Designing a minibinder for a DUF1697 protein

A tyrosine sits in a loop of the target site, followed directly by an isoleucine and an asparagine. The target is the DUF1697 domain-containing protein of Nakamurella antarctica, and the binder is a 65-residue minibinder. Every structure here, and every gain, loss or tie in binding, is computed rather than measured.

Target sequence: MSRPPQHTSLRHGTMAPMTTYVALLRAVNVGGAKVSMTALREIALRQGWTNVSTYINSGNLLFDSLDGPIRAADLVSSGIEAAIDRHVAVVVRTPDQLAATLERSRELFAHDDDKHVAIAFLDRPVQPASLGQYDLERYVVDGAQVHLLYPTGLGNSKLTTPLIEKKLDAVATTRGRKTVMALVARASKQA

Starting binder: MSEEQRKLEEQLYDLEEKLDNLILMTPIGGHKKQRESYIKDIEEIIEQLPEDRKKEFREILNDII

Here is the predicted structure of the unmutated complex.
């Protein structure tokens, strides 16, 4: 199956095609500070971005933009800081990046329930490193993602997102595999 | 959309986030009473929405559970 053409050279008199992104906010659900869905939409719309939506919570913002991924992440983060006076780290992915991540997760944890599997998305690629040894949890550090298996849930585990951030010296934001599946579906339909 | 609908949808996003987080943080089947309470609250709010919005939020709920 071929994808729709997105080449500007094939479209006389048209602007370059926008890129679809999913912004993954570093979770800020603990405590009183939270970015509202309305605030996130307004931040994105002020950038001139289109097809703006969120999924299940304010931590997953979908949009089309002409900006590159690093600038898009910075604009979302700066917009949030301007709105709530708090820094919220932001990681951005394209539909193709999310789909590739999901494919890799399914290769690694093919026989595991989606609800036991998570992905930590990193703000930069990292070299493989130890996050410790665990009797039940499993992990694979793979470029700009950490693939995770939590047989008893994340809340019972010492393999936490803050530990991952500390060990890898990177921003990390974690999503369950079911959420990533839904984000791939929504973002690919938009793209 | 009306201000009333906007408030209902904000409540839904909040509750769905809480349910999604609870499921991620706990064993499968754990915290059954709290999960059921979130699901009940979500379903009650969904029923107050227009049909096209009901469909969307039911799909999100099904993705979570």
């Amino acid at each position: 199956m071929s994808r729709p053409p997105q080449h500007t050279s094939l479209r006389h008199g048209t602007m370059a095609p926008m890129t679809t992104y999913v912004a993954l906010l570093r979770a800020v659900n603990v405590g009183g500070a939270k970015v509202s869905m309305t605030a996130l939409r307004e931040i994105a719309l002020r950038q001139g971005w289109t097809n703006v939506s969120t999924y299940i919570n304010s931590g997953n913002l979908l949009f089309d933009s002409l900006d590159g991924p690093i600038r898009a992440a910075d604009l979302v983060s700066s917009g949030i800081e301007a709105a709530i006076d708090r820094h919220v780290a932001v990681v951005v992915r394209t539909p193709d990046q999310l789909a590739a991540t999901l494919e890799r997760s399914r290769e690694l944890f093919a026989h595991d329930d989606d609800k036991h599997v998570a992905i930590a998305f990193l703000d930069r690629p990292v070299q493989p490193a130890s996050l410790g040894q665990y009797d039940l949890e499993r992990y694979v550090v793979d470029g700009a993602q950490v693939h995770l298996l939590y047989p008893t849930g994340l809340g019972n585990s010492k393999l936490t997102t803050p530990l991952i951030e500390k060990k890898l010296d990177a921003v990390a934001t974690t999503r369950g595999r079911k959420t990533v599946m839904a984000l791939v579906a929504r973002a690919s339909k938009q793209a | 959309m009306s201000e009333e609908q906007r408030k209902l949808e904000e409540q839904l996003y909040d509750l769905e986030e809480k349910l999604d987080n609870l499921i991620l943080m706990t064993p499968i089947g754990g915290h059954k009473k709290q999960r059921e309470s979130y699901i009940k609250d979500i379903e009650e709010i969904i029923e107050q929405l227009p049909e096209d919005r009901k469909k969307e939020f039911r799909e999100i709920l099904n993705d979570i559970i």

In the starting model, the binder's first helix runs past target Met37, Ile56 and Leu154. The following loop meets target Lys115, His116 and Thr152, and the third helix lies by target Tyr55 and Arg186. Each mutant is made from the current lead, initially the starting binder, and compared with it.

1. Q: What does Ile64Lys do to the interaction with the target? A: It is predicted to loosen it greatly. Ile64, in the third helix, rests against target Ile56, and with lysine there the binder cannot be placed reliably. A charge probably suits this hydrophobic contact poorly, and the mutation is dropped.

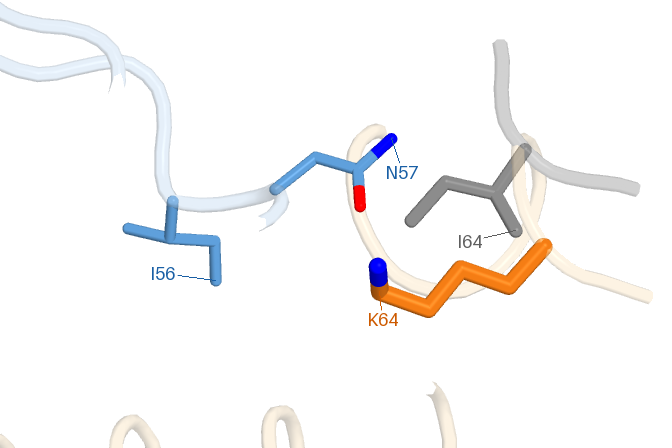
Ile64Lys near target Ile56 and Asn57, with the old side chain gray, the new one orange and target residues blue. The close-ups each come from a single predicted structure, whose polar contacts are dashed; only those that persist from model to model count as bonds in the text.

2. Q: Suppose Ile28Tyr were present. Would the design become a poorer binder? A: Yes, a poorer one is predicted, so isoleucine stays. This loop residue lies against target Lys115 and His116, whereas the mutant finds no dependable binding position. The aromatic ring may be too bulky here.

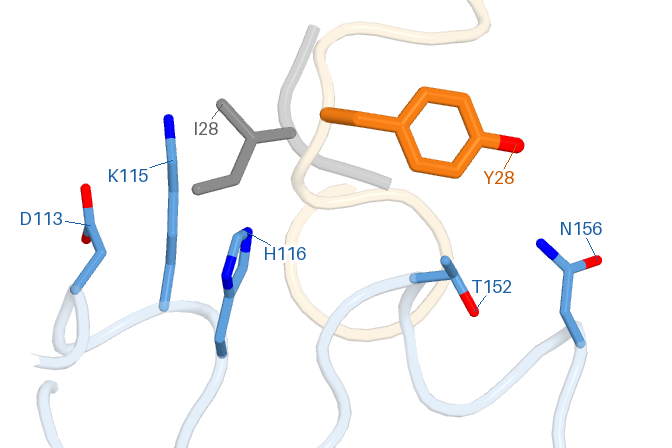
Ile28Tyr near target Lys115, His116 and Thr152.

3. Q: Should Asp63Glu be considered a gain-of-binding mutant? A: Yes, it gains predicted binding and becomes the current lead. In the third helix, aspartate hydrogen-bonds to target Tyr55 and, through its backbone, to Lys178. Glutamate keeps the Tyr55 bond, packs against target Tyr55 and Ala182, and forms a salt bridge with Arg186. Its extra methylene seems to supply useful reach, outweighing the loss of the Lys178 bond and of binder Tyr13's contact with target Ile56.

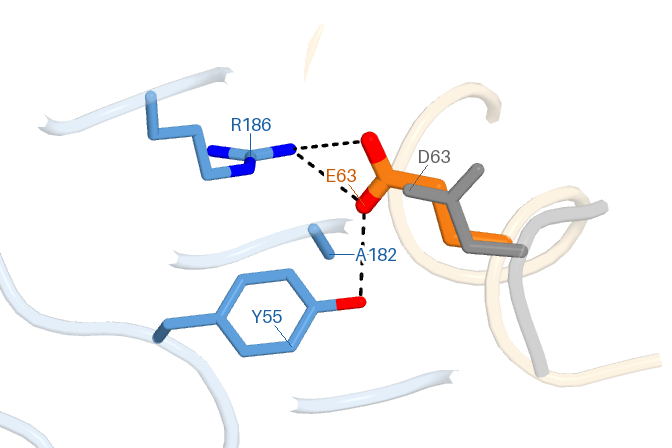
Asp63Glu with target Tyr55, Ala182 and Arg186.

4. Q: True or false: the mutant with Ile23Ser and Glu56Tyr would outperform the current lead. A: False, it is expected to underperform and is set aside. In the first helix, serine gives up isoleucine's packing against target Lys115. In the third, tyrosine trades a salt bridge to target Arg186 for a glancing touch on Thr54. Either loss could be responsible, and a salt bridge gained between binder Glu17 and target Lys34 does not compensate.

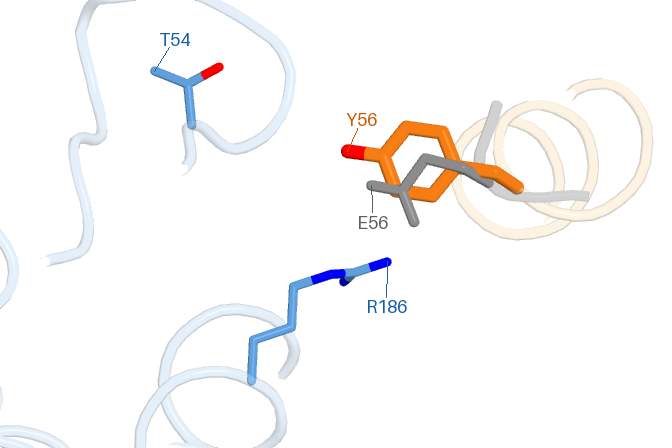
Glu56Tyr with target Thr54 and Arg186.

5. Q: True or false: the mutant with Thr26Ser, Ile28Leu and His31Lys binds less tightly than the current lead. A: False; it is predicted to bind more tightly, and all three loop mutations are kept. Residue 28 moves from target Asp113, Lys115 and His116 to Thr152, while neither Ser26 nor Lys31 makes a lasting contact. Binder Pro27 now settles against target Lys115, His116 and Gly153. The loop may be better seated, though no single mutation can take the credit.

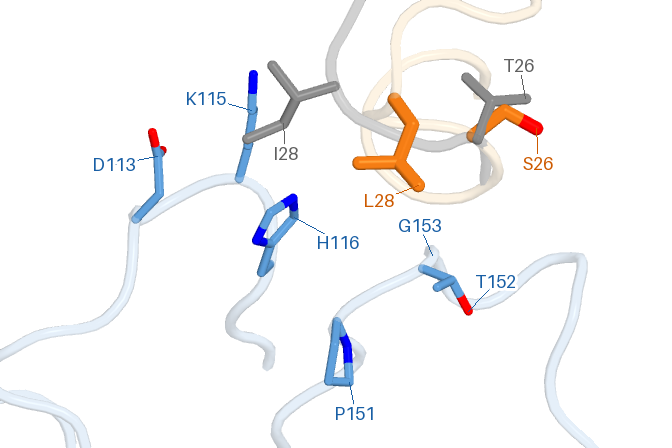
Ile28Leu and Thr26Ser near target Lys115, His116, Thr152 and Gly153.

6. Q: What does Pro27Ser do to the interaction? A: It loosens the computed interaction sharply, so proline stays. The proline ring contacts target Lys115, His116, Thr152 and Gly153, and with serine no convincing complex emerges. Proline probably provides both a nonpolar surface and a backbone restraint that shapes the loop.

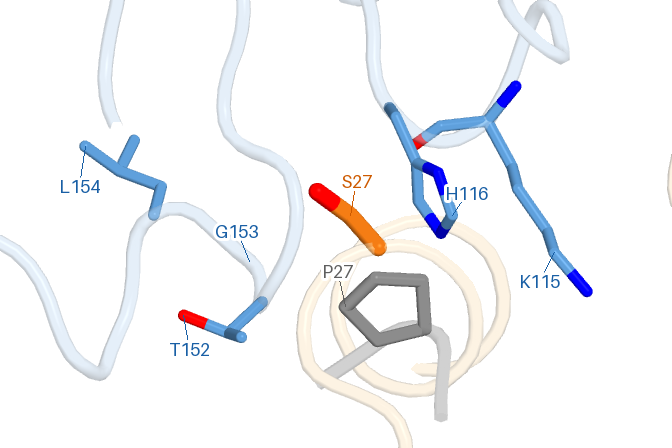
Pro27Ser, overlaid on the earlier pose, with target Lys115, His116, Thr152 and Gly153.

7. Q: Suppose Asp14Glu and Pro27Val were present. Would the design become a poorer binder? A: Yes, far poorer by prediction, and neither is kept. Asp14, in the first helix, forms a salt bridge with target Lys34, while Pro27 lies against Lys115 and His116. The mutant's placement is uncertain. Valine may be unable to replace the ring despite being nonpolar, but the longer acid at position 14 could also contribute.

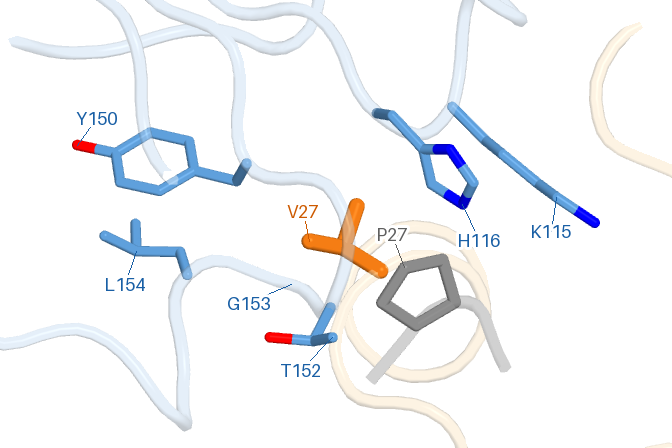
Pro27Val, overlaid on the earlier pose, with target Lys115, His116 and Thr152.

8. Q: Should Tyr13His be considered a gain-of-binding mutant? A: No, the predicted effect is neutral, and the current lead keeps tyrosine. Both rings lean on target Met37 from the first helix, which suggests that a smaller aromatic side chain is enough for this contact.

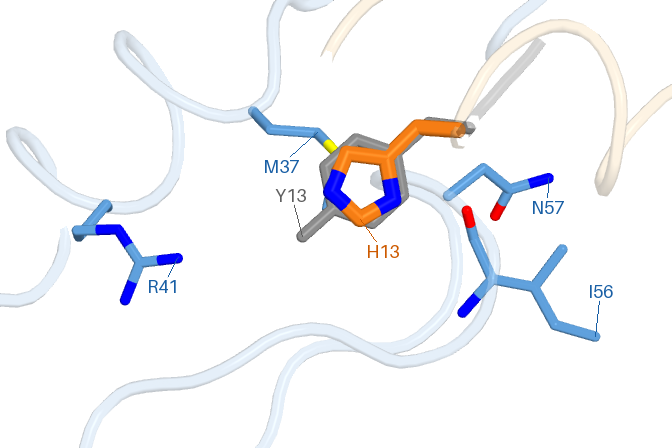
Tyr13His with target Met37, Arg41, Ile56 and Asn57.

9. Q: True or false: the mutant with Ser26Thr, Leu28Ile and Glu63Asp would outperform the current lead. A: False, it is computed to underperform, so these reversions are discarded. Ile28 returns to target Lys115 and His116, and binder Pro27 loses those partners along with Gly153. Asp63 still bonds to target Tyr55 but lacks the Arg186 salt bridge. This agrees with the earlier gains without separating the loop's share from the helix's.

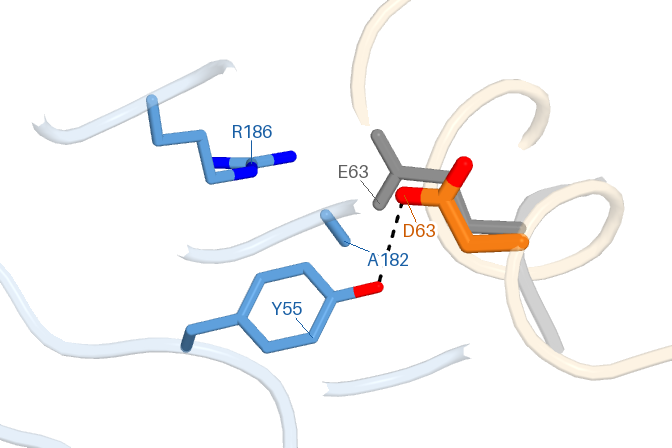
Glu63Asp with target Tyr55, Ala182 and Arg186.

10. Q: True or false: the Glu17His mutant binds less tightly than the current lead. A: False; modelled binding is tighter, and it becomes the current lead. Glutamate, in the first helix, rests against target Asn57. Histidine spreads across target Asn29, Asn57 and Ser58 and hydrogen-bonds to the Asn57 backbone, as the backbone of binder Tyr13 now does too. A polar ring seems to fit this uncharged patch better than a carboxylate.

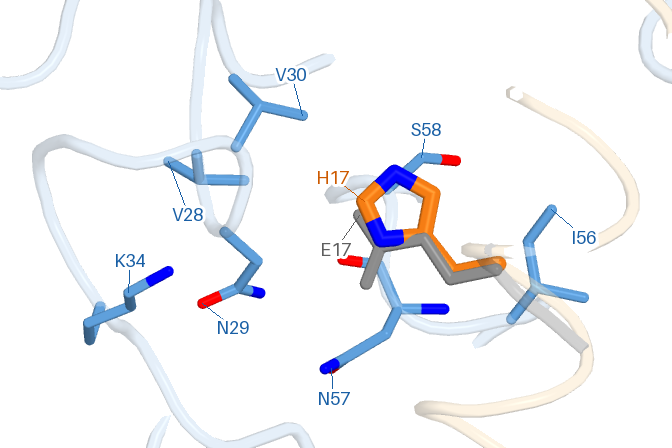
Glu17His with target Asn29, Asn57 and Ser58.

11. Q: What do His17Asn and Glu63Pro together do to the interaction? A: They are predicted to loosen it greatly, and both are dropped. Asn17 still bonds to target Asn57 but no longer covers Asn29 or Ser58. Pro63 only grazes target Tyr55 and Lys178, giving up the Tyr55 hydrogen bond and the Arg186 salt bridge, although binder Glu56 picks up that arginine. Proline may also distort the third helix, but the two mutations' effects cannot be separated.

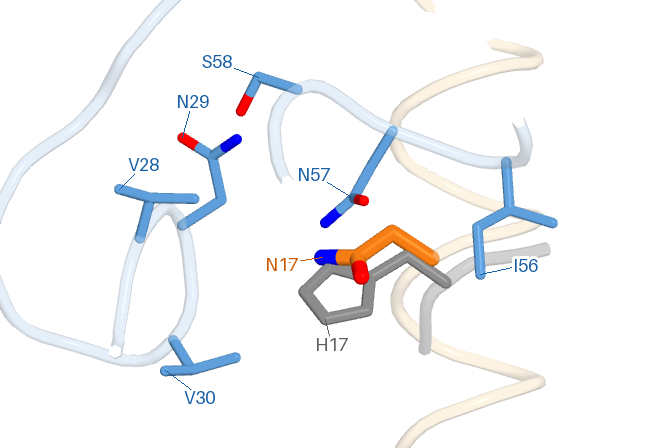
His17Asn with target Asn29, Asn57 and Ser58.

12. Q: Suppose Pro27Trp and Ile65Asp were present. Would the design become a poorer binder? A: Yes, a much poorer one is expected, and the current lead stands. Pro27 nestles by target Lys115 and His116, and the terminal Ile65 bonds through its backbone to target Lys178. The mutant has no trustworthy bound arrangement. Tryptophan may overcrowd the proline's site, though the added terminal charge could matter too.

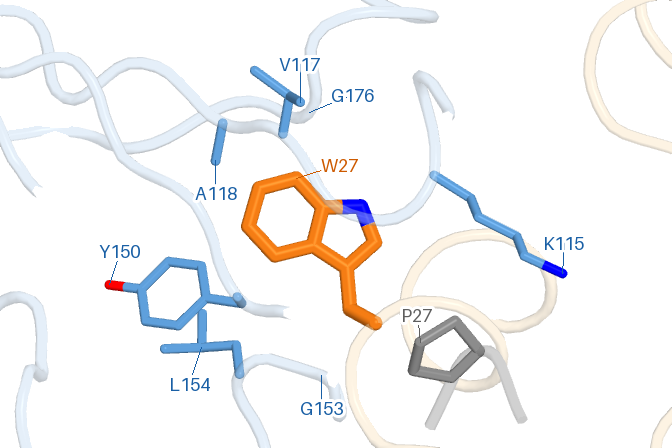
Pro27Trp, overlaid on the earlier pose, with target Lys115, Tyr150, Gly153 and Leu154.

13. Q: Should Glu10Leu with Ile64Ala be considered a gain-of-binding mutant? A: No, it loses predicted binding heavily and is set aside. Glu10, in the first helix, hydrogen-bonds to the side chain and backbone of target Thr38, while the Ile64 backbone bonds to target Lys178. The mutant cannot be positioned with confidence. Leucine's side chain cannot form glutamate's bonds and alanine removes nonpolar bulk, so either may be at fault.

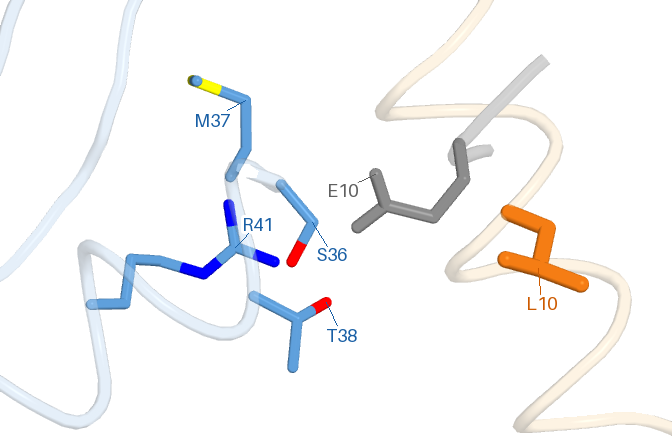
Glu10Leu, overlaid on the earlier pose, with target Ser36, Met37 and Thr38.

14. Q: True or false: the mutant with His17Gly and Glu59Gln would outperform the current lead. A: True, it is predicted to do so, and both mutations are carried forward. Glycine gives up histidine's contacts and merely brushes target Ile56 and Asn57. Residue 59, in the third helix, hardly reaches target Arg186 in either form. The new contacts belong to binder Glu10, which packs against target Ser36 and Met37 and bonds to the Met37 backbone. Removing a side chain may let the first helix settle differently, although Gln59 could share the credit.

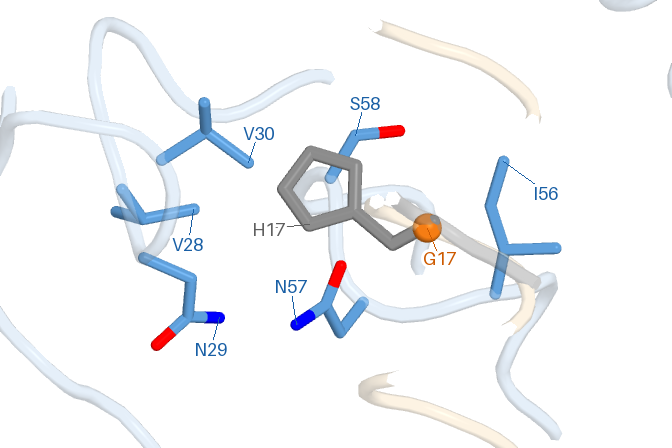
His17Gly with target Asn29, Ile56, Asn57 and Ser58.

15. Q: True or false: the mutant with Asn21Lys, Leu28Pro and Ile65Arg binds less tightly than the current lead. A: False; computed binding is roughly equal, and the current lead stays. Lys21, in the first helix, touches target Val30 more lightly than asparagine does. Residue 28 shifts from target Thr152 to His116, and binder Pro27 loses target Lys115, His116 and Gly153. Gains may offset this: Arg65 adds a backbone bond to target Lys115, and binder Ile23 and Leu24 meet target Lys115 and Gly176, respectively.

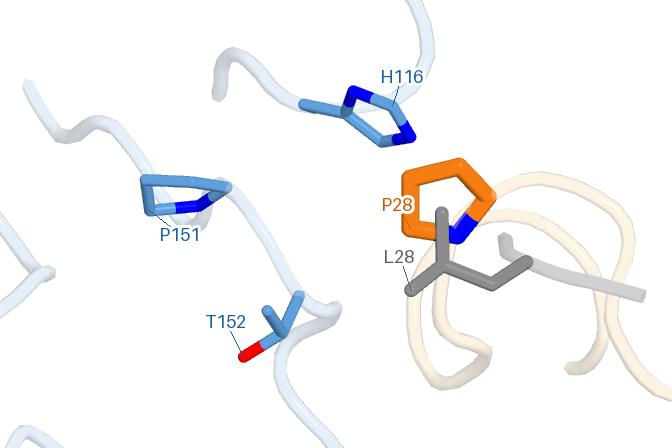
Leu28Pro with target His116, Pro151 and Thr152.

16. Q: What does Gly17Ser do to the interaction? A: It loosens the modelled interaction, so glycine stays. Serine packs against target Asn57 and bonds to its backbone, yet binder Glu10 loses its contacts with target Ser36 and Met37. Those contacts are also missing with histidine at position 17. A side chain here apparently earns a local bond at the cost of a better fit farther along the helix.

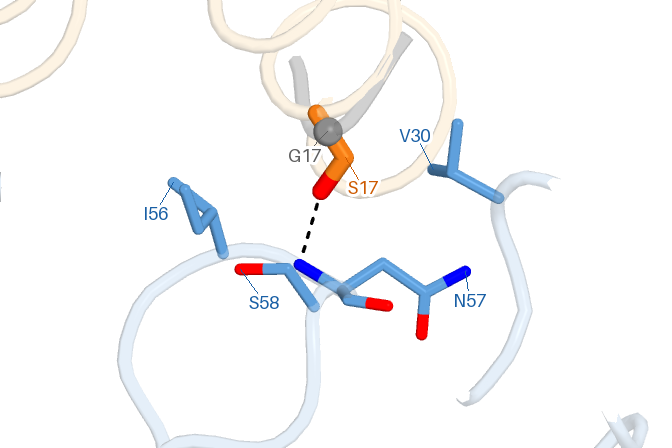
Gly17Ser with target Val30, Ile56, Asn57 and Ser58.

17. Q: Suppose Asp20Tyr, Leu24Phe and Ile65Lys were present. Would the design become a poorer binder? A: Yes, a far poorer one is predicted, and none is kept. In the first helix, Asp20 lies against target Ile56 and bonds to Thr179, while Leu24 meets target Leu154 through packing and a backbone hydrogen bond. The Ile65 backbone bonds to target Lys178. No reliable complex is found for the mutant. Two aromatic rings may crowd this helix face, but the blame cannot be assigned.

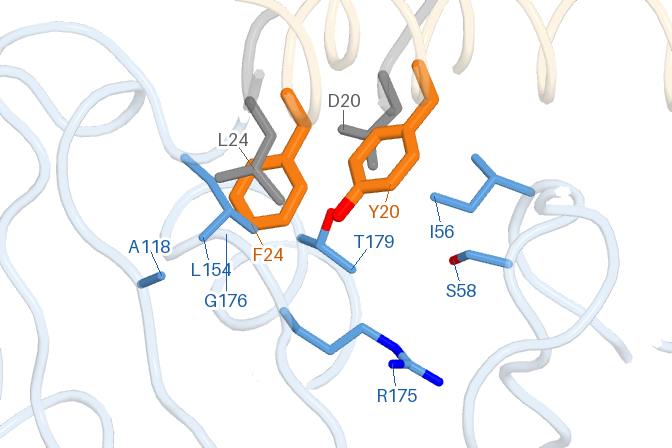
Leu24Phe and Asp20Tyr with target Ile56, Leu154, Gly176 and Thr179.

18. Q: Should Glu63Lys with Ile64Met be considered a gain-of-binding mutant? A: No, predicted binding falls steeply, and the current lead is unchanged. Lys63 loses glutamate's contacts with target Tyr55, Ala182 and Arg186, and Met64 only skims target Lys178, where isoleucine makes a backbone bond. The binder shifts, with its Glu10 leaving target Ser36 and Met37 for Arg186. Placing a positive charge near that arginine is a plausible cause, though methionine may contribute.

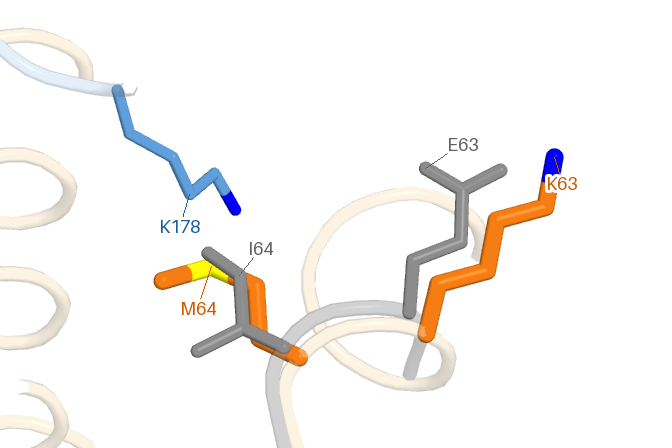
Glu63Lys and Ile64Met near target Lys178, with the old binder overlaid on the new pose.

The best design overall is mutant 14, which differs from the start by Glu17Gly, Thr26Ser, Ile28Leu, His31Lys, Glu59Gln and Asp63Glu. It is predicted to bind far better than the starting binder, and its interface is modelled with confidence.

Final binder: MSEEQRKLEEQLYDLEGKLDNLILMSPLGGKKKQRESYIKDIEEIIEQLPEDRKKEFRQILNEII

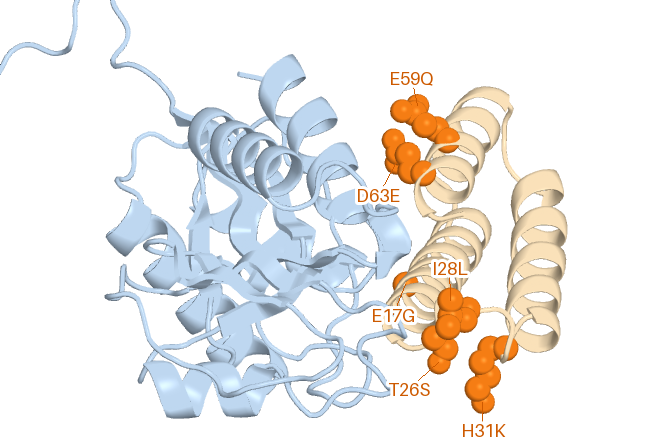
The whole final complex, with the target pale blue, the binder pale orange and side chains that differ from the start as orange spheres.

What does this target want from a binder? Along the first helix, the predictions favor a hydrogen-bonding glutamate at position 10, facing target Ser36, Met37 and Thr38, and a ring at 13, tyrosine or histidine, against target Met37. At 17, histidine improves on glutamate, but the best design has glycine, which beats serine despite making less contact. Binder Asp20 bonds to target Thr179, and the nonpolar Leu24 and Met25 pack and pair their backbones with target Leu154 and Gly155, although none of these three is tested alone.

In the loop, the predictions favor proline at 27, seated against target Lys115, His116, Thr152 and Gly153, with a moderate aliphatic residue such as leucine at 28. In the third helix, they favor glutamate at 63, long enough to engage both target Tyr55 and Arg186, together with isoleucine at 64. The unchanged binder Ile60 adds nonpolar packing against target Tyr55.

The predictions argue most directly against serine at binder position 17 or 27, tyrosine at 28 and lysine at 64. Combined mutants also warn, less certainly, against other replacements of Pro27 or Ile64, leucine at 10, aromatic rings at 20 and 24, serine at 23 paired with tyrosine at 56, and proline or lysine at 63.